# Tuning a minibinder against nicotinamide-nucleotide amidase

The target is a nicotinamide-nucleotide amidase from Planctomycetaceae.

Target sequence: MTEIERQLATVAQQVAEALQKRGMKLVLTESCTGGLVASTLTAIPGISQYFCGSAVTYRDETKASWLQVSRSDLANPKIGAVSPHVAEQMCQGALAQTPEADLAGSTTGHLGPNAPAEFDGVVFVGIALRSGTSVTVQRRTVSKQAPAGWTLRNYRRYEAAILVLQAVLKALA

Starting binder: MEEEDFPAELSEEEYELLMRFIELALEEAREDGVSTEHWIIRRLAPGGLLVLDFVVEYNEDTGEATLRLLGFRVIRRR

Co-folded model of the target and the binder:
């Protein structure tokens, strides 16, 4: 198991323990990670008590139809799918569709390699608590190089998954 | 944004929550050693939106983190 795979498994275990400690249920919505965050969590025995699921809204239309993300925002060249506003709306949509969830995490990003230069490796991570009145979003930039044995795109999928789980863990602290 | 580092129309409760988020973002930057841009997005009834946009800048030489406000927007229906 590579270092990044170990890191992802470690933070996922920490999230599971934090959810159990708080008695909270998590829902996710993913785009660029393609379900990797959910897949990592479901490897943990007993997780079904704390993890509701993930909506992988890979295309603009699934963001709109599944999570009610604004079609005008998605089509707006100054906003688009990789933006803080869409990350916020993904969280809101996931909570709206998942009444039992206490916490939502979202991610949307461009992992390349052919992304526009200003967006290459840019990932937005959103966090919303059902008890809260705001959604918080971070803009992160993932690595520009991958270690031997990895494509850059696949390495960045793991990096983005770690970033989502780290944000979830901090929200549970 | 010399006149409004923070929104003037926030309730005391809202202001306190915003300040806690900012404090956590500063601590995160010190722990992680990276500068990060953040948004706080709140929906206002009946259809308004509050958006706070800021960067927490980490100084590798001092280990300190500082906040720089990039934008504040309040959109209201009336």
């Amino acid at each position: 198991m590579t270092e990044i795979e170990r890191q992802l498994a470690t933070v996922a275990q920490q999230v599971a323990e934090a959810l159990q400690k708080r008695g909270m249920k998590l829902v996710l919505t993913e785009s660029c990670t393609g379900g990797l965050v959910a897949s990592t969590l479901t490897a943990i025995p007993g997780i079904s008590q704390y993890f509701c699921g993930s909506a992988v809204t890979y295309r603009d239309e699934t963001k709109a139809s599944w999570l009610q993300v604004s079609r005008s925002d998605l089509a707006n060249p100054k906003i688009g799918a990789v933006s803080p506003h869409v990350a916020e709306q993904m969280c809101q949509g996931a909570l709206a569709q998942t009444p039992e969830a206490d916490l939502a995490g979202s991610t949307t990003g461009h992992l390349g390699p052919n992304a526009p230069a200003e967006f290459d490796g840019v990932v937005f991570v959103g966090i919303a608590l059902r008890s809260g009145t705001s959604v918080t979003v971070q803009r992160r930039t993932v690595s520009k190089q991958a270690p031997a044995g990895w494509t850059l795109r696949n390495y960045r999928r793991y990096e983005a998954a770690i970033l989502v789980l780290q944000a979830v863990l901090k929200a549970l602290a | 944004m010399e006149e409004e580092d923070f929104p003037a129309e926030l309730s005391e409760e809202e202001y306190e929550l915003l300040m806690r988020f900012i404090e956590l973002a500063l601590e995160e930057a010190r722990e992680d050693g990276v500068s990060t841009e953040h948004w706080i997005i709140r929906r206002l009834a009946p259809g308004g939106l509050l958006v706070l946009d800021f960067v927490v800048e980490y100084n590798e030489d001092t280990g300190e983190a500082t906040l720089r406000l990039l934008g504040f927007r309040v959109i209201r229906r009336r």

All the structures and binding effects described here are computer predictions, not measurements.

## 1. Glycine 48 to arginine

Gly48, in the binder's third strand, has no lasting contact with the target. Does arginine here help or hurt predicted binding? It helps, and this variant becomes the incumbent, the design on which new swaps are made.

Arg48 makes no lasting contact either. Elsewhere, binder Arg77 gains a salt bridge to target Asp73 and a hydrogen bond to target His85, which binder Met1 also touches. Binder Arg43 lets go of target Glu88 and Gln92. The benefit seems indirect, and its cause is unclear.

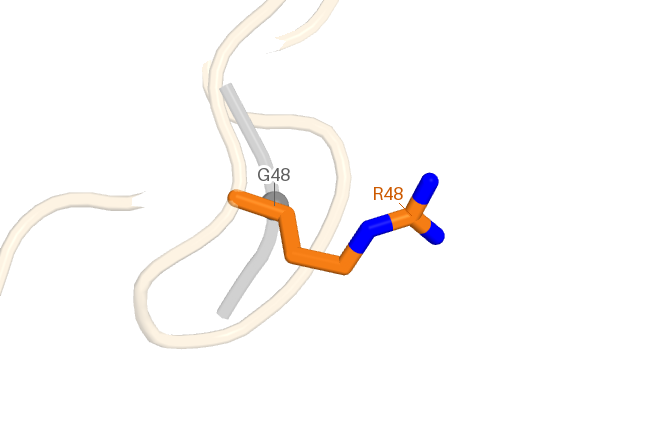
Glycine 48 to arginine, with old in gray and new in orange; target residues, blue in close-ups, are too distant to appear. Here and below, any dashes link polar atoms that lie close in one sampled model; some don't hold up in repeat predictions, and the text doesn't count them.

## 2. Arginine 42 to valine, proline 46 to aspartate, glycine 71 to serine

Arg42, in the binder's second strand, rests against target Thr133 and Ser134. Binder Pro46, in a loop, and Gly71, in the fourth strand, have no regular target partners. Is this trio likely to harm binding? Yes, the prediction is far worse, and the incumbent stays.

Val42 touches only Ser134. Binder Arg43 gains a backbone hydrogen bond to target Thr133, while binder Met1 leaves target His85. These modest shifts hardly explain the drop. Replacing proline or glycine might disturb the fold, but this step cannot single out a swap.

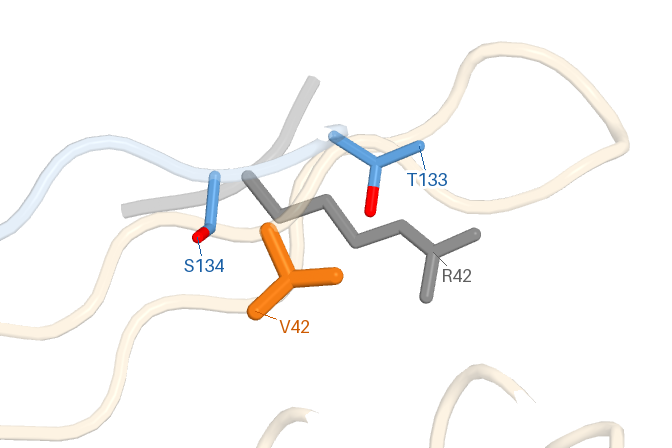
Arginine 42 to valine, beside target Thr133 and Ser134.

## 3. Leucine 17 to glutamate

Leu17 sits in the binder's first helix without engaging the target. Is the glutamate variant predicted to bind more strongly? Yes, it appears to, and it becomes the incumbent.

Glu17 hydrogen-bonds to both the backbone and side chain of target Thr133, while binder Thr36 slips away from target Gln138. A carboxylate accepts hydrogen bonds that leucine cannot, so it probably helps by tying the helix to this target loop.

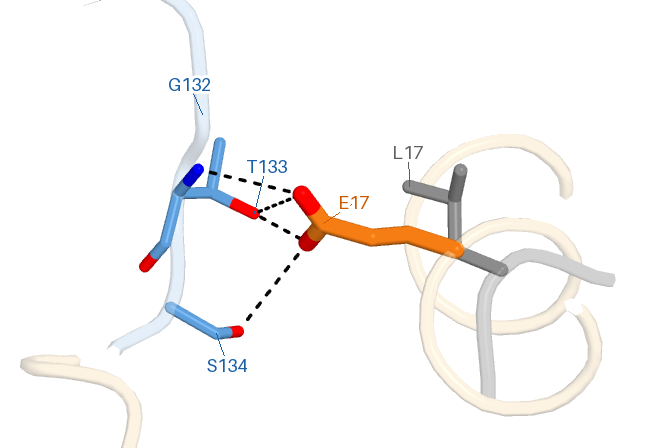
Leucine 17 to glutamate, with target Gly132, Thr133 and Ser134.

## 4. Isoleucine 75 to glutamate

Ile75, in the binder's fourth strand, only grazes target His85. Is predicted binding better with glutamate, or not? It is essentially unchanged, so the swap is dropped.

Glu75 hydrogen-bonds to His85, and binder Arg43 regains its salt bridge with target Glu88. However, binder Arg77 loses its own bond to His85, so the gains and the loss may cancel.

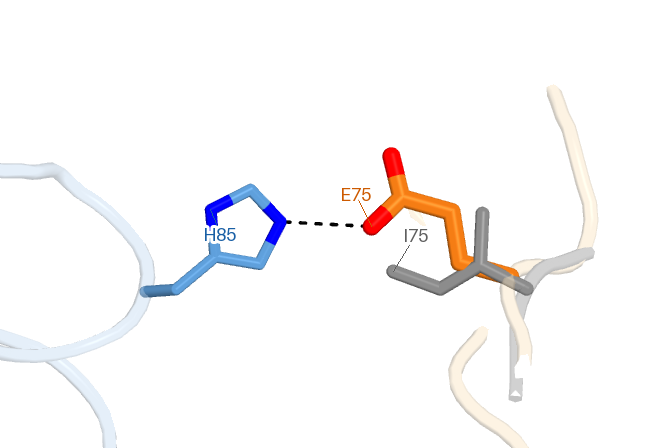
Isoleucine 75 to glutamate, next to target His85.

## 5. Glutamate 31 to aspartate

Glu31, in the binder's first helix, has no consistent partner on the target. Does shortening it to aspartate help or hurt? Neither, by prediction, and the incumbent stands.

Asp31 also stays out of the interface, while binder Arg42 trades its hydrogen bond to target Thr133 for contact with target Ser134. Keeping the same charge at an unengaged position would be expected to matter little.

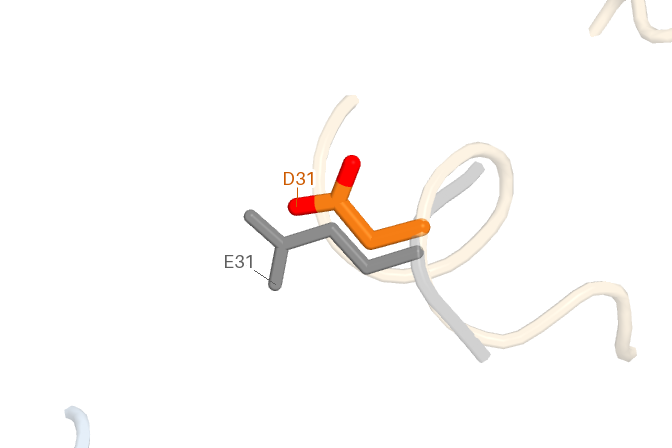
Glutamate 31 to aspartate, with no target residue near enough to draw.

## 6. Tryptophan 39 to isoleucine

Trp39, in the binder's second strand, nestles against target Pro84, Phe124, Val137 and Arg139, and its backbone pairs with Val137. Is isoleucine likely to harm binding? No, it is likely neutral, and the incumbent keeps tryptophan.

Ile39 loses Phe124 and Arg139 but retains the rest. Binder Thr36 now meets target Gln138 and Arg140, and binder Glu37 leans on Arg139, though binder Arg77 loses its bond to target His85. A smaller hydrophobic residue seems sufficient, perhaps because the strand pairing survives and its neighbors compensate.

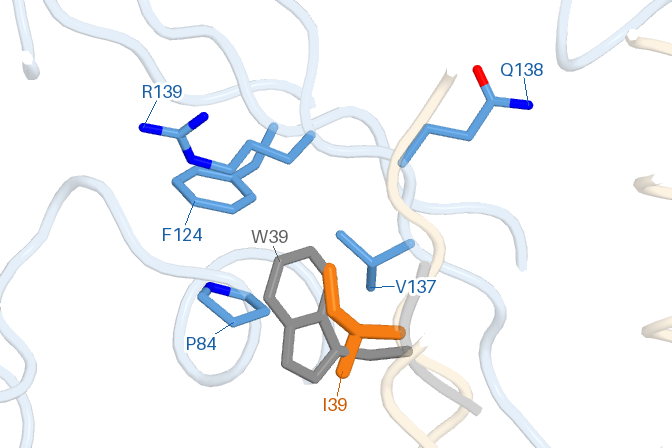
Tryptophan 39 to isoleucine, among target Pro84, Phe124, Val137, Gln138 and Arg139.

## 7. Glutamate 28 to alanine

From the binder's first helix, Glu28 hydrogen-bonds to target Gln138 and lies against target Lys170, forming a salt bridge. Is the alanine variant predicted to bind more strongly? No, it appears comparable and is set aside.

Ala28 still touches Lys170, but the polar links are gone. They may be worth little, as often happens at a surface where water competes for the same groups.

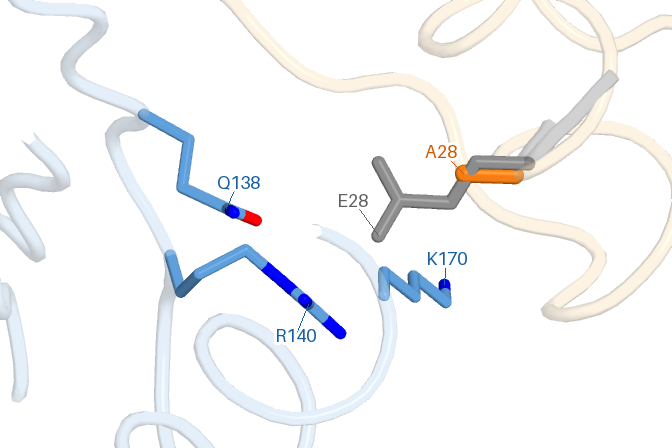
Glutamate 28 to alanine, facing target Gln138, Arg140 and Lys170.

## 8. Phenylalanine 21 to glutamine, glutamate 28 to alanine, leucine 52 to phenylalanine

In the binder's first helix, Phe21 touches target Thr136, and Glu28 engages target Gln138 and Lys170. Leu52, in its third strand, has no stable target contact. Is computed binding better after these swaps, or not? It is about the same, and none is kept.

Gln21 still meets Thr136, Ala28 keeps only its packing with Lys170, and Phe52 remains unengaged. Binder Arg43 gains a salt bridge to target Glu88. In this combination, at least, an aromatic ring at position 21 seems dispensable.

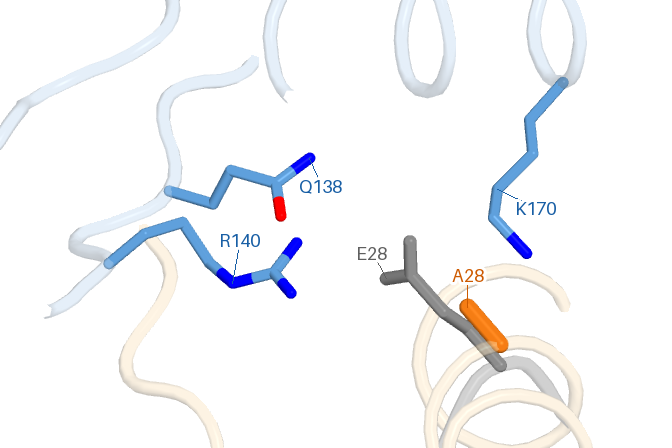
Glutamate 28 to alanine in the combined variant, near target Gln138, Arg140 and Lys170.

## 9. Histidine 38 to tryptophan

His38, in the binder's second strand, lies against target Gln138. Does tryptophan help or hurt modelled binding? Neither, so histidine stays.

Trp38 reaches target Thr136 as well as Gln138. Both are polar, so covering them with a larger ring may bring little hydrophobic reward.

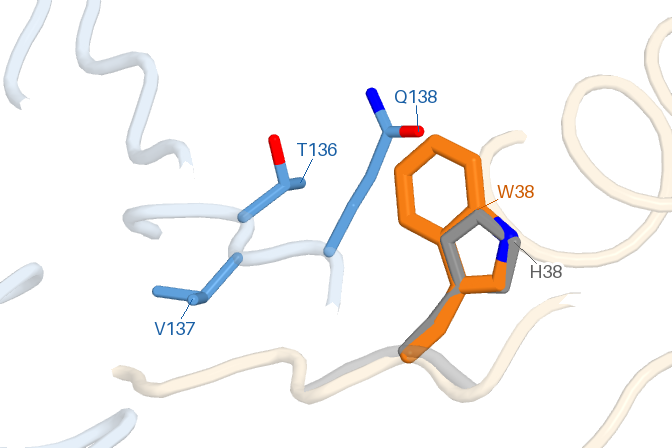
Histidine 38 to tryptophan, alongside target Thr136, Val137 and Gln138.

## 10. Arginine 42 to alanine

In the incumbent, Arg42 touches target Thr133 and hydrogen-bonds to it. Is trimming it to alanine likely to be harmful? No, the swap is predicted to be neutral, and it is not adopted.

Ala42 contacts target Ser134, binder Arg43 pairs its backbone with Thr133, and binder Val51 meets target His85. Binder Arg77 loses its salt bridge to target Asp73. The new backbone bond may stand in for the lost side-chain bond.

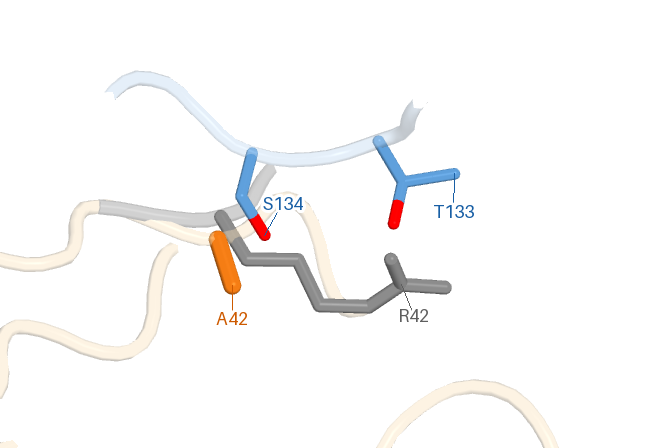
Arginine 42 to alanine, beside target Thr133 and Ser134.

## 11. Glutamate 37 to aspartate

Glu37, in the binder's second strand, pairs backbone to backbone with target Arg139. Is the aspartate variant predicted to bind more strongly? No, it looks comparable, and the incumbent remains.

Asp37 keeps that pairing and adds packing and a salt bridge with Arg139. Binder Arg43 also bridges to target Glu88, while binder Arg77 loses its bond to target His85. The extra charge pairs seem to offer little net benefit.

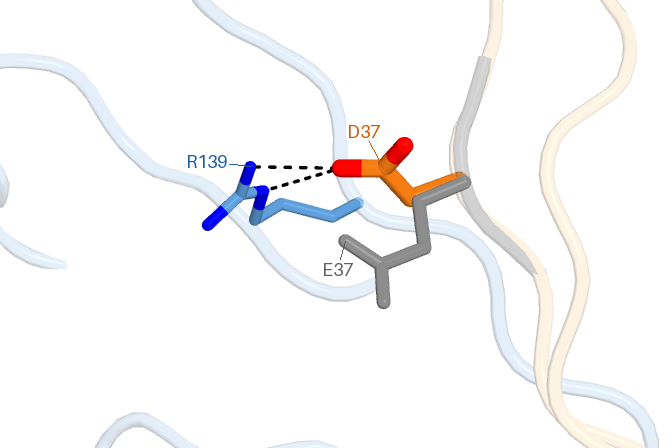
Glutamate 37 to aspartate, next to target Arg139.

## 12. Arginine 42 to valine

Binder Arg42, hydrogen-bonded to target Thr133, now becomes valine with no accompanying swaps. Is predicted binding better, or not? It is much the same, so arginine stays.

Val42 only brushes target Thr133 and Ser134. Binder Glu17 adds contact with target Gly132 and a bond to the Ser134 backbone, binder Phe21 reaches Ser134, and binder Arg77 leaves target Asp73. The drop in step 2 therefore probably involves the other swaps or the combination, although that design also lacks Glu17.

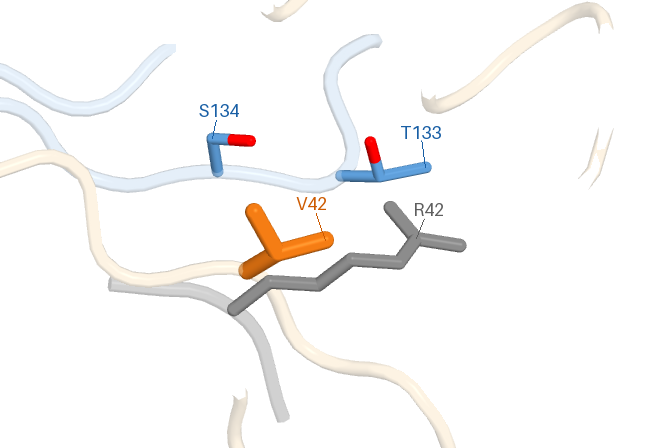
Arginine 42 to valine alone, with target Thr133 and Ser134.

## 13. Tryptophan 39 to glutamine, isoleucine 41 to histidine, arginine 77 to threonine

Binder Trp39 covers the patch around target Phe124 and Val137. On the same strand, Ile41 touches target Glu88 and pairs with the backbone of target Val135. Arg77, in the binder's fourth strand, engages target Asp73, His85, Glu88 and Gln89. Do these swaps help or hurt? They hurt predicted binding badly and are discarded.

The variant cannot be placed reliably on the target, so its contacts are unknown. Making the strand's hydrophobic residues polar while removing the arginine may take away too much support at once, but the blame cannot be divided.

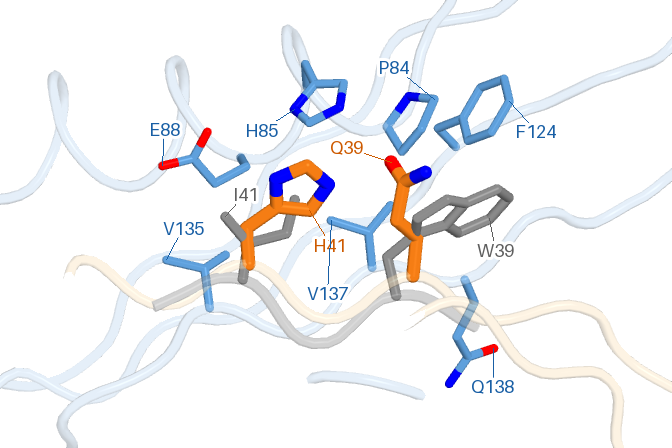
Tryptophan 39 to glutamine and isoleucine 41 to histidine, overlaid on the earlier design's pose near target Pro84, His85, Glu88, Phe124, Val135 and Val137.

## 14. Threonine 36 to isoleucine, isoleucine 40 to valine, arginine 42 to valine

All three sit in the binder's second strand. Thr36 skims target Gln138, Arg139 and Arg140, Ile40 brushes target Ser134, Val135 and Thr136, and Arg42 bonds to target Thr133. Is the set likely to harm binding? No, it is predicted to be beneficial, and all three swaps enter the incumbent.

Ile36 settles against Arg140, Val40 against Thr136 and Val42 against Ser134. Binder Glu13 and Glu14 reach Thr133, and binder Glu17 touches target Gly132. Salt bridges from binder Asp32 to target Lys170 and from binder Arg77 to target Asp73 disappear.

Compact, branched side chains may let the strands fit more closely. Valine 42 alone is neutral, so the gain probably needs at least one of the other swaps.

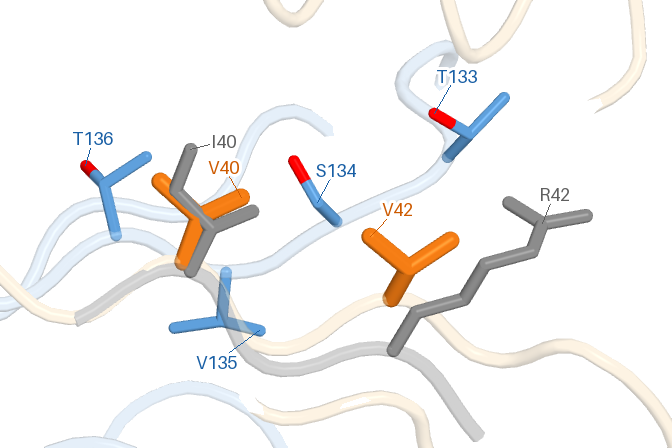
Arginine 42 to valine and isoleucine 40 to valine, along target Thr133 through Thr136.

## 15. Valine 40 to tyrosine

The binder's new Val40 rests against target Thr136. Is the tyrosine variant predicted to bind more strongly? No, it appears comparable, and valine stays.

Tyr40 keeps Thr136 and both touches and hydrogen-bonds to target Ser134, while binder Ile36 gains target Gln138. But binder Glu17 loses its bond to Ser134, and binder Glu13 and Arg43 lose their links to target Thr133. The ring seems to exchange one set of contacts for another.

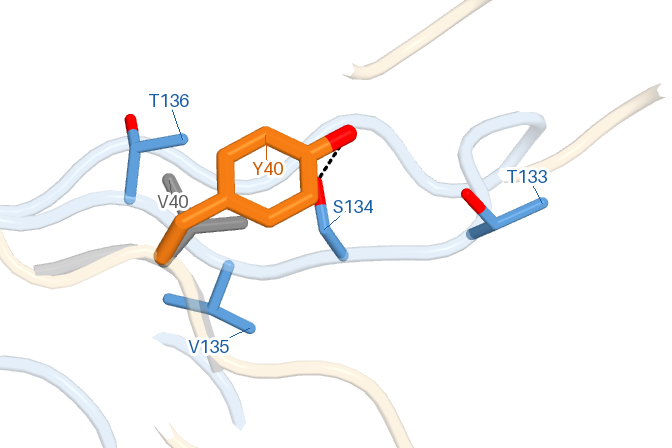
Valine 40 to tyrosine, beside target Thr133 through Thr136.

## 16. Glutamate 14 to glutamine

Glu14, in the binder's first helix, touches target Thr133. Is modelled binding better with glutamine, or not? It is effectively unchanged, and the incumbent holds.

Gln14 makes the same contact, though binder Arg43 loses its backbone bond to Thr133. The contact at position 14 apparently does not need a charge.

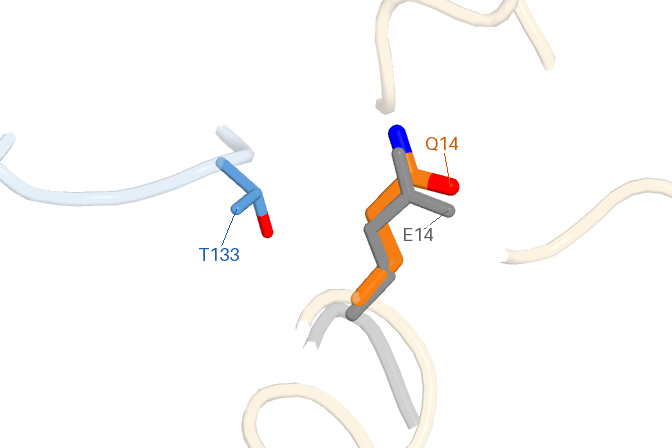
Glutamate 14 to glutamine, next to target Thr133.

## What this target wants from a binder

The best design comes from step 14, with a confidently modelled interface and far better predicted binding than the start. It carries leucine 17 to glutamate, threonine 36 to isoleucine, isoleucine 40 to valine, arginine 42 to valine and glycine 48 to arginine.

Final binder: MEEEDFPAELSEEEYEELMRFIELALEEAREDGVSIEHWVIVRLAPGRLLVLDFVVEYNEDTGEATLRLLGFRVIRRR

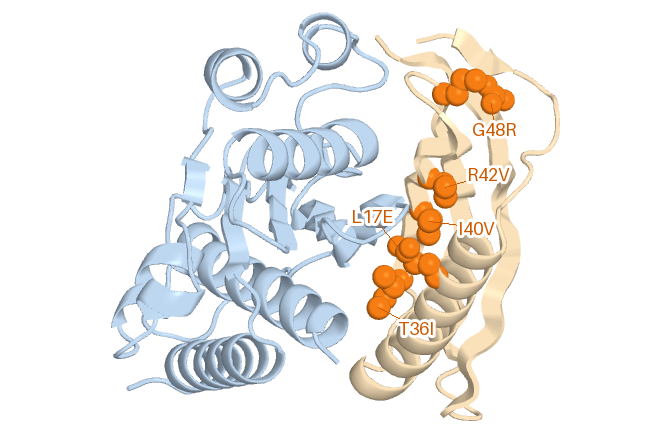
The final complex, with the target pale blue, the binder pale orange and the changed side chains as orange spheres.

The predictions favor a binder strand that pairs with the target's, joining the backbones of binder residues 37, 39, 41 and 43 to target Arg139, Val137, Val135 and Thr133. They favor hydrophobic side chains along it: Ile36, Val40 and Val42 as a set, with Ile41 retained and either tryptophan or isoleucine at 39. On the binder's helix, they favor a hydrogen-bond acceptor, Glu17, facing target Thr133. Binder Arg48 also helps, for no evident reason.

Extra salt bridges and larger rings at binder positions 38 and 40 bring no predicted gain. The changes to avoid are known only as combinations: polar replacements for binder Trp39 and Ile41 together with loss of Arg77, which pairs with target Glu88, and replacing binder Pro46 and Gly71 alongside Arg42.